# Designing a minibinder against a Helicobacter ASCH domain-containing protein

The target is an ASCH domain-containing protein from Helicobacter.

Target sequence: MAFIQKKLTMALKKQWFEAVKNGSKKYEIRPCTPYWEKRLSKSYDVIVFTLGYPKRNDLKRMVSKEFVGIKNVSKQELFELVSVEETAFIQKTFPHIHHFFLIVFDEWDKDFIL

Starting binder sequence: QSPIEKGKELLKEYLTPSQRERAAEIFQTIAESFEENFNYIMNNAPDYSEEDLRESLKELYEDFFADVLALIYAIRKADQ

Predicted structure:
Amino acid sequence: MAFIQKKLTMALKKQWFEAVKNGSKKYEIRPCTPYWEKRLSKSYDVIVFTLGYPKRNDLKRMVSKEFVGIKNVSKQELFELVSVEETAFIQKTFPHIHHFFLIVFDEWDKDFIL
Amino acid sequence: QSPIEKGKELLKEYLTPSQRERAAEIFQTIAESFEENFNYIMNNAPDYSEEDLRESLKELYEDFFADVLALIYAIRKADQ
Repeated sequence: MAFIQKKLTMALKKQWFEAVKNGSKKYEIRPCTPYWEKRLSKSYDVIVFTLGYPKRNDLKRMVSKEFVGIKNVSKQELFELVSVEETAFIQKTFPHIHHFFLIVFDEWDKDFIL
Repeated sequence: QSPIEKGKELLKEYLTPSQRERAAEIFQTIAESFEENFNYIMNNAPDYSEEDLRESLKELYEDFFADVLALIYAIRKADQ
């Protein structure tokens, strides 16, 4: 039953999905807005990243990671933690946002069980 | 009424004309992303169960409006 293992599902554009899948993207980012504050205040065990909005059994368009936690960071702190490409995307997409939720997940523990 | 038309109404309701002008490019990016994903879902609809189709569209709609509200929130905060 889904309640026992709580999932956070997040759709990504192809660029970021591939970066999560290949390990180059270490964190996922959301703006500190009331919507995300509420959604990320819940407890999660697993984060599932999807390429777009696939049907539930399309595993090629999904990658699951262990959900570790949420950290509130300033824009300056964020840019020291993410790639140059991701920095540029965030500056273009959220030019007026000064605080972000850094979503931390564990890449290697789950991937080695295959 | 389409989600993009509702998004435009939200911009009009919560932002001044000057603020809407500043929001326009970012909103267009949000709307284009929505259209791309909506078209993907609908073009592949026969491959979805009814439940999966409903859930995928629900997630898409929620993500779209989360982005529109984040845009509105950010521009209003910048002017305070």

Nothing here is measured; every structure and every outcome is a computed prediction.

## Design 1: E59R

Does E59R, in the binder's third helix, leave binding intact?

Prediction: Yes, and it improves it. The glutamate lies against target Y53 and forms a salt bridge with target R56. Arginine keeps the Y53 contact and trades the salt bridge for a hydrogen bond to target T50, apparently a worthwhile exchange. This design becomes the incumbent, the best so far and the base for further substitutions.

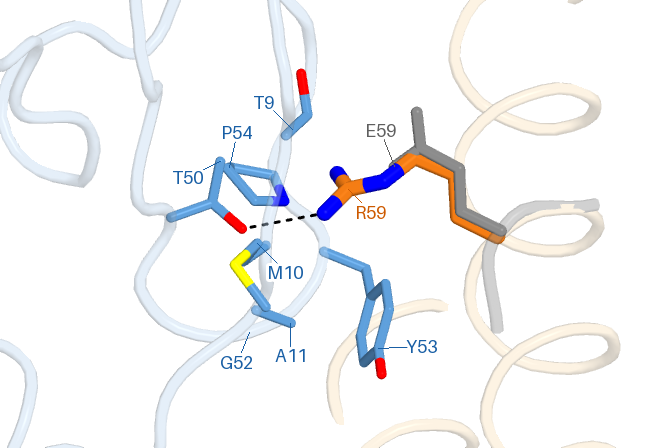
E59R, with the old side chain in gray, the new one in orange and target residues, including T50 and Y53, in blue. Dashes in these pictures mark polar contacts in a single prediction; the description keeps to bonds found in a majority of the models.

## Design 2: R59M

Does the R59M variant bind the target more tightly than the incumbent?

Prediction: No; binding is weaker. Methionine touches target T9, M10 and A11 as well as Y53, but the hydrogen bond to T50 is gone. Broader nonpolar contact seems a poor replacement for arginine's polar tip, and R59 stays.

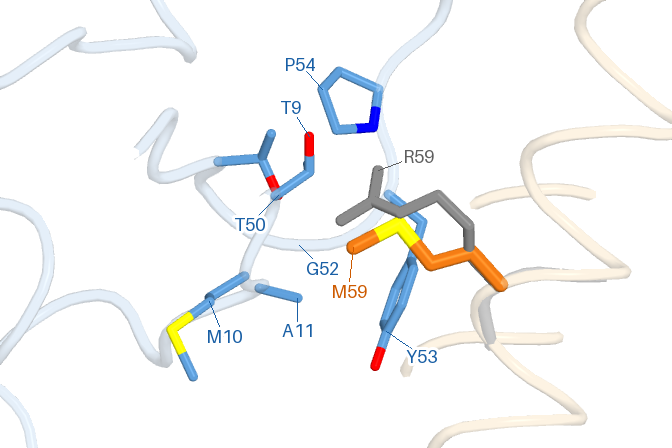
R59M beside target T9, M10, A11, T50 and Y53.

## Design 3: Y40E

Does Y40E, in the binder's second helix, strengthen binding?

Prediction: No, binding gets much weaker. Tyrosine both rests against target R61 and hydrogen-bonds to it, whereas glutamate offers a salt bridge. An opposite charge looks a natural partner for arginine, but R61 probably gains more from a broad aromatic face. Y40 is retained.

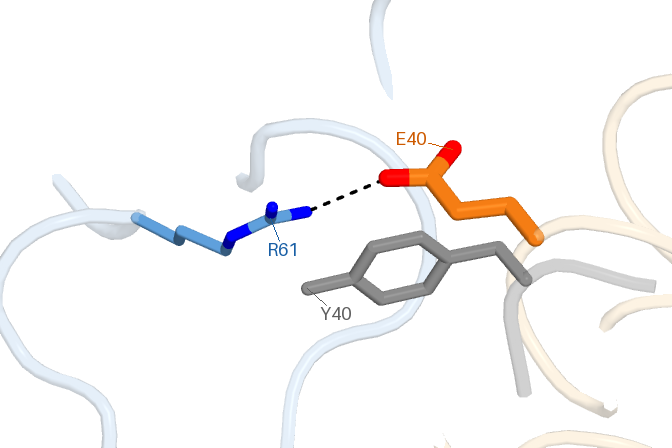
Y40E beside target R61.

## Design 4: T29Y

Is binding left intact by T29Y, in the binder's second helix?

Prediction: Yes, essentially untouched. Threonine has no lasting contact with the target, while the longer tyrosine reaches target K13. Touching a flexible lysine may simply be worth little, and the incumbent keeps T29.

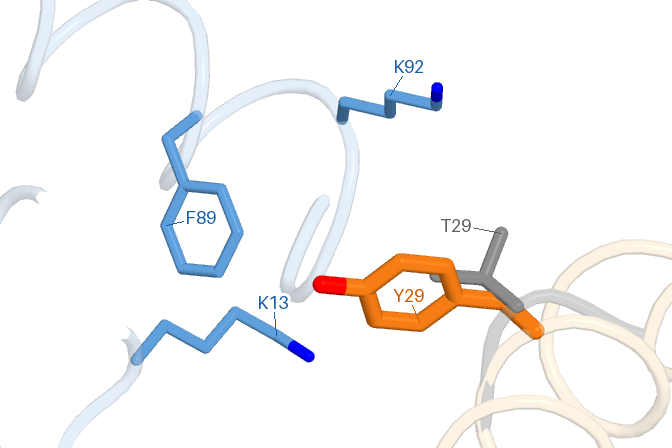
T29Y with target K13, F89 and K92.

## Design 5: R59N

With R59N, does the binder hold the target more tightly than the incumbent does?

Prediction: No; binding is weaker. Asparagine still meets target Y53 but makes no hydrogen bond to target T50. Methionine has length and asparagine has hydrogen-bond donors, so the likely lesson is that this position needs both. Arginine remains.

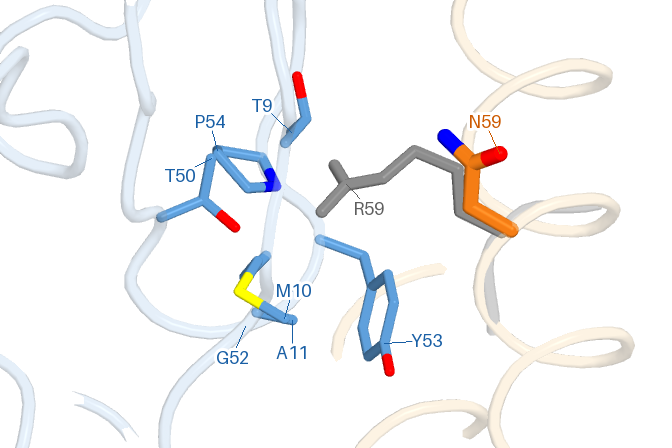
R59N near target T50, G52 and Y53.

## Design 6: L60F

Does L60F, in the binder's third helix, strengthen its hold on the target?

Prediction: No, binding gets far weaker. Leucine and phenylalanine both sit against target Y53, so the contacts alone do not explain the loss. Perhaps the larger, rigid ring fits poorly where leucine sits comfortably. L60 is kept.

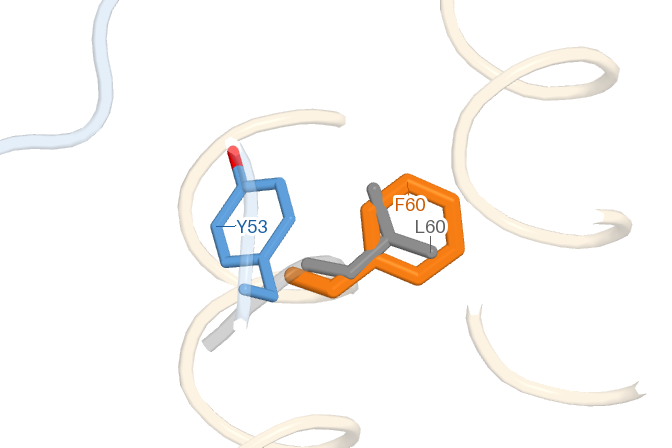
L60F beside target Y53.

## Design 7: D52Y

Does D52Y, early in the binder's third helix, leave binding intact?

Prediction: No, it impairs binding severely. Aspartate lies along target K55 and R56 and forms a salt bridge with R56. Tyrosine touches both and hydrogen-bonds to the backbone of target P54, but gives up the salt bridge.

The effects also spread. Binder S56 loses its contact with target Y53 and its hydrogen bonds to the Y53 and P54 backbone. New contacts from binder D47, S49 and R59 to target K55, R56 and T9, respectively, do not compensate. The bulky ring plausibly disturbs how this target loop sits, and D52 stays.

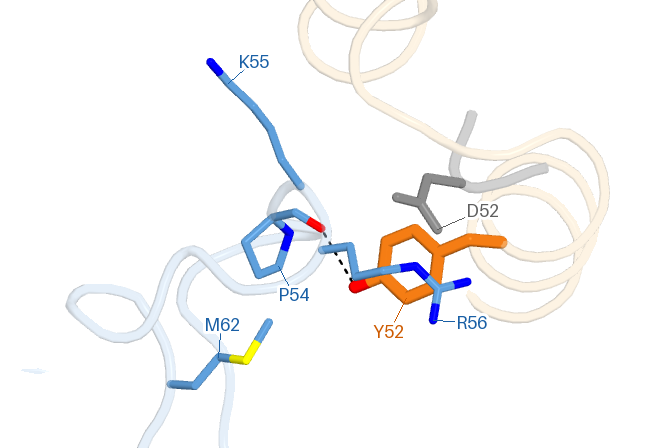
D52Y with target P54, K55 and R56.

## Design 8: Y40W and L69E

Does a variant with Y40W in the second helix and L69E in the third bind more tightly than the incumbent?

Prediction: Yes, it binds more tightly. Tryptophan loses tyrosine's hydrogen bond to target R61 but keeps an aromatic surface against it. At binder position 69, where leucine has no stable partner on the target, glutamate hydrogen-bonds to the backbone of target Y35. Either substitution or both could be responsible, and both pass into the new incumbent.

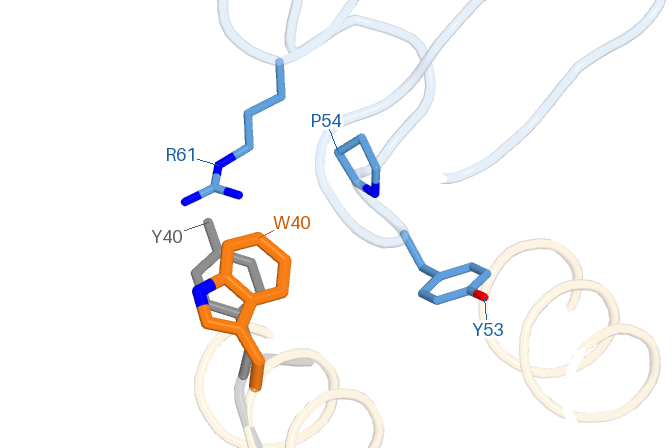
Y40W with target Y53, P54 and R61.

## Design 9: A74D

Does A74D, late in the binder's third helix, strengthen binding?

Prediction: Yes, it strengthens binding. Alanine touches target H96 and I97. Aspartate nestles along the target loop from F94 to I97, hydrogen-bonding to the backbone of H96 and I97 and to the H96 side chain. A short carboxylate suits exposed backbone NH groups, which probably explains the gain. Binder I26 also picks up target T93, and binder Y73 picks up target T33. D74 joins the incumbent.

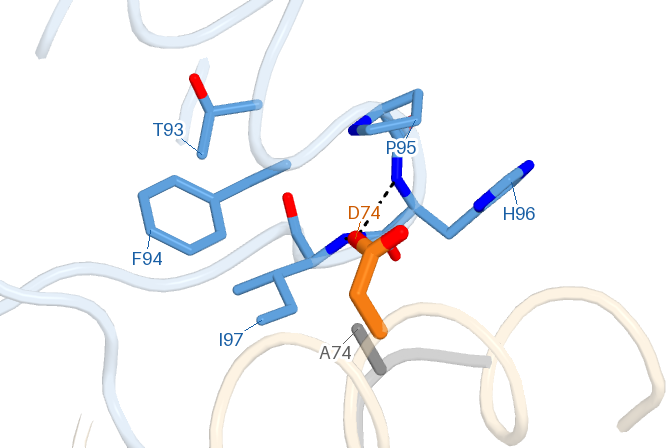
A74D beside target F94, P95, H96 and I97.

## Design 10: Y73L

Does binding survive Y73L, at the neighboring binder position?

Prediction: Yes, essentially untouched. Tyrosine spans target T33, P34 and I97, while leucine reaches only T33. Elsewhere, binder E51 comes against target R56. The ring's extra reach appears dispensable, but without a gain the incumbent keeps Y73.

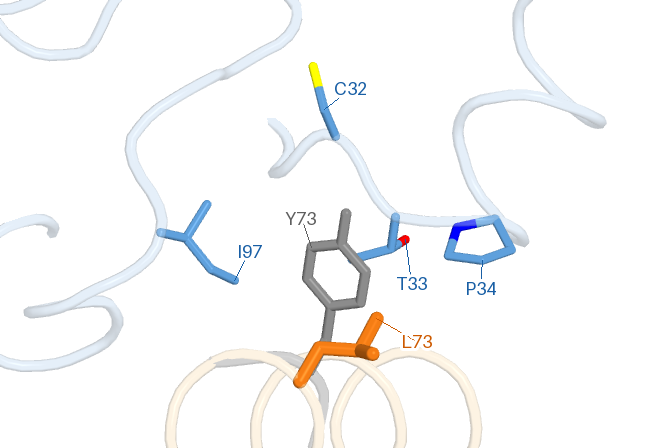
Y73L with target T33, P34 and I97.

## Design 11: I26V and E62R

Do I26V in the second helix and E62R in the third give a tighter binder than the incumbent?

Prediction: No, binding is essentially unchanged. The smaller valine preserves isoleucine's contact with target T93. Arginine settles against target Y35, which glutamate only grazes, and binder E25 gains a salt bridge with target K92. The substitutions may each be neutral or may cancel out; neither is carried forward.

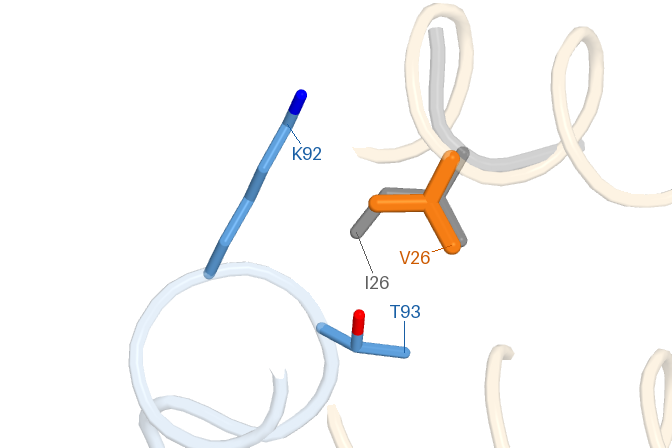
I26V near target K92 and T93.

## Design 12: Y73N

Does Y73N strengthen the binder's grip on the target?

Prediction: No, binding stays about the same. Asparagine merely brushes target T33 and P34 and loses target I97, which binder K77 now contacts. Together with the leucine result, this suggests that binder position 73 contributes less than its contacts imply. Y73 remains.

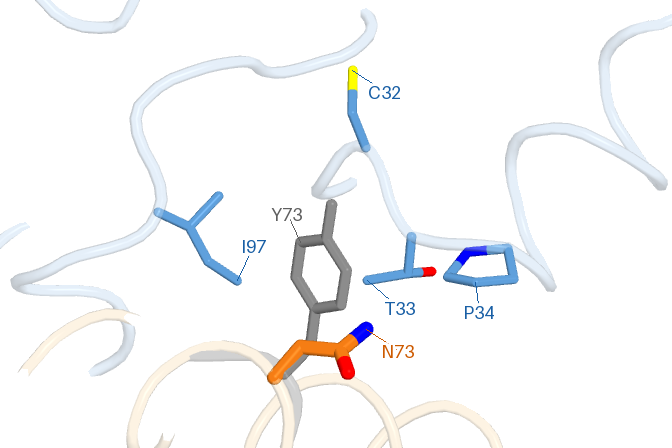
Y73N with target T33, P34 and I97.

## Design 13: E62S

Does E62S in the binder leave binding intact?

Prediction: Yes, with essentially no change. Serine replaces glutamate's glancing contact with target Y35 by a hydrogen bond. Such a bond must compete with water, which may be why it brings no clear benefit. The incumbent keeps E62.

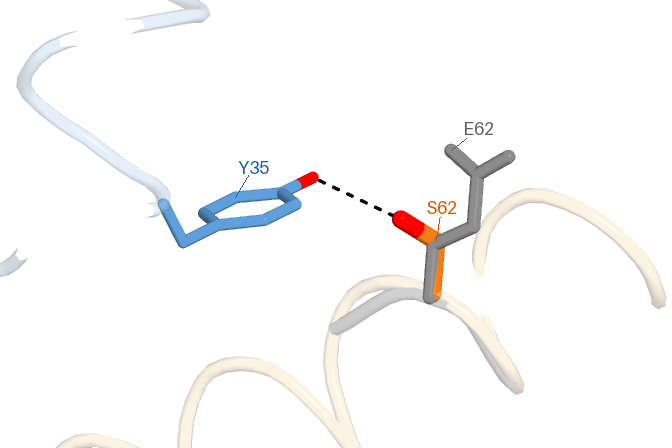
E62S beside target Y35.

## Design 14: D52Q and R59Y

Does the variant carrying D52Q and R59Y, both in the third helix, bind more tightly than the incumbent?

Prediction: No; binding is far weaker. The model cannot place this binder reliably, so its new contacts are unknown. The substitutions remove the charge that pairs with target R56 and the arginine that hydrogen-bonds to target T50. Both positions are sensitive in earlier designs, but the blame cannot be divided here. Both substitutions are dropped.

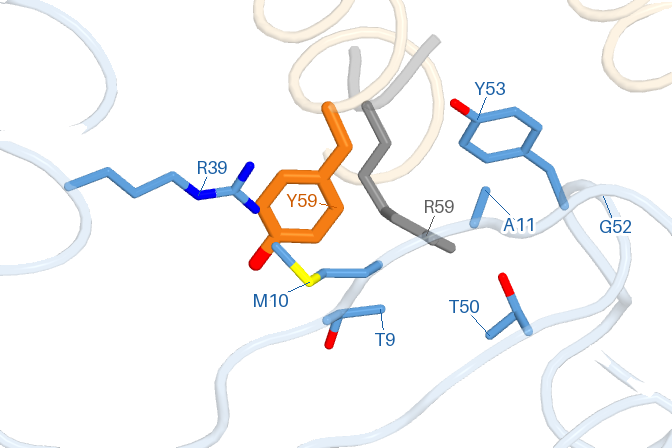
R59Y with target R39, T50 and Y53.

## Design 15: E51M

Does E51M, near the start of the binder's third helix, strengthen binding?

Prediction: No, binding stays about the same. Glutamate forms a salt bridge with target R56, which methionine hardly reaches. Binder D52 also pairs with R56 in the incumbent, so the bridge from E51 may be redundant. E51 stays.

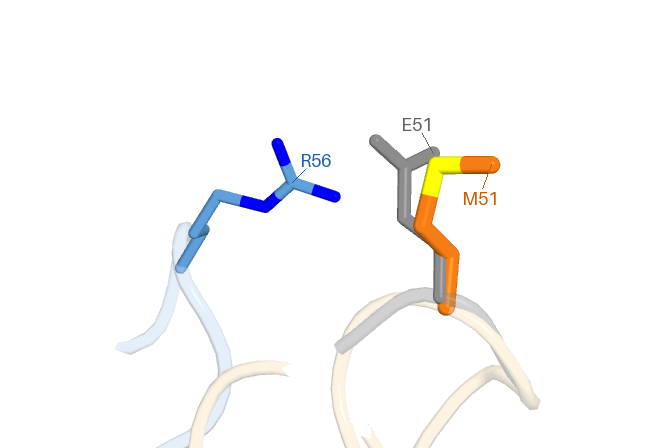
E51M beside target R56.

## Design 16: E69R

Does E69R, a charge reversal in the binder's third helix, leave binding intact?

Prediction: Yes, essentially untouched. Arginine loses the hydrogen bond to the backbone of target Y35 and finds no lasting replacement, so that bond seems to matter little. This hints that W40 drives the gain in design 8, although removing L69 could also contribute. The incumbent retains E69.

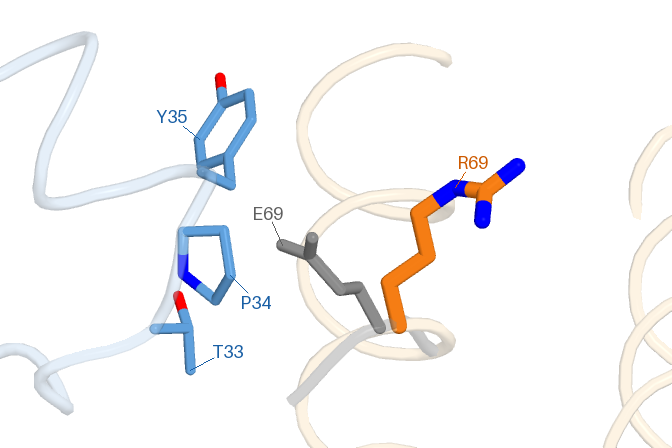
E69R with target T33, P34 and Y35.

## Design 17: D74I

Does the D74I variant bind the target more tightly than the incumbent?

Prediction: No; binding is weaker. Isoleucine touches target F94 and I97, but its side chain cannot make aspartate's hydrogen bonds to H96 and I97. Binder I26 also loses target T93, and binder E69 loses its bond to target Y35. As with alanine, nonpolar contact seems to serve this loop less well than a carboxylate. D74 stays.

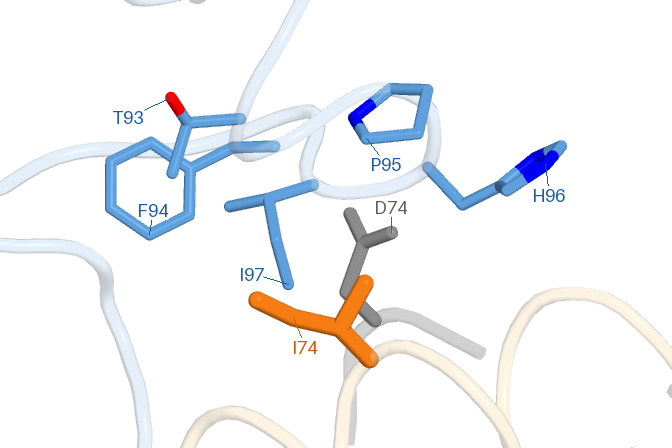
D74I beside target F94, P95, H96 and I97.

## The resulting design: Y40W, E59R, L69E and A74D

The best overall is design 9, which is predicted to bind far better than the starting binder.

Final binder sequence: QSPIEKGKELLKEYLTPSQRERAAEIFQTIAESFEENFNWIMNNAPDYSEEDLRESLKRLYEDFFADVEALIYDIRKADQ

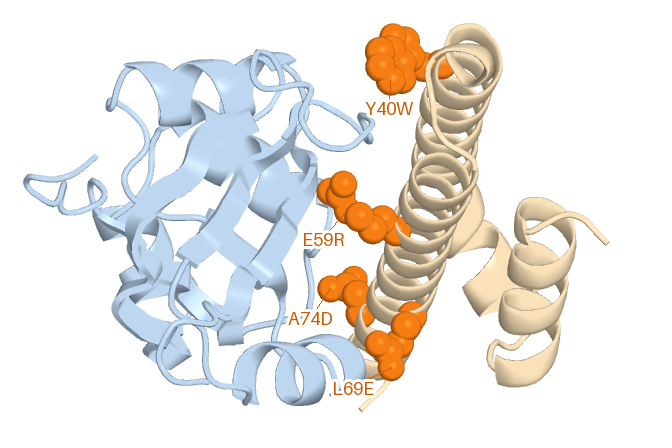
The whole final complex, with the target in pale blue, the binder in pale orange and the side chains changed by Y40W, E59R, L69E and A74D as orange spheres.

## What does this target want from a binder?

The predictions favor a binder that fits closely around the target loop from Y53 to R56. Binder N37, I41, S56, R59, L60 and D63 surround target Y53, while binder Y48 and S56 hydrogen-bond to the loop's backbone. Of these, only positions 59 and 60 are varied. Position 59 does best with arginine, apparently because it is a donor long enough to reach target T50, and position 60 strongly prefers leucine to phenylalanine. Nearby, position 52 favors a compact aspartate paired with target R56.

Away from that loop, the predictions favor an aromatic side chain at binder position 40, against target R61, and an aspartate at position 74 to accept hydrogen bonds from target H96 and I97. Binder positions 29, 51, 62, 69 and 73 tolerate the single substitutions tried, even as contacts come and go.

The changes to avoid, on these predictions, are bulky rings at binder positions 52 and 60, glutamate in place of the ring at 40, and side chains that give up the hydrogen bonds at 59 or 74.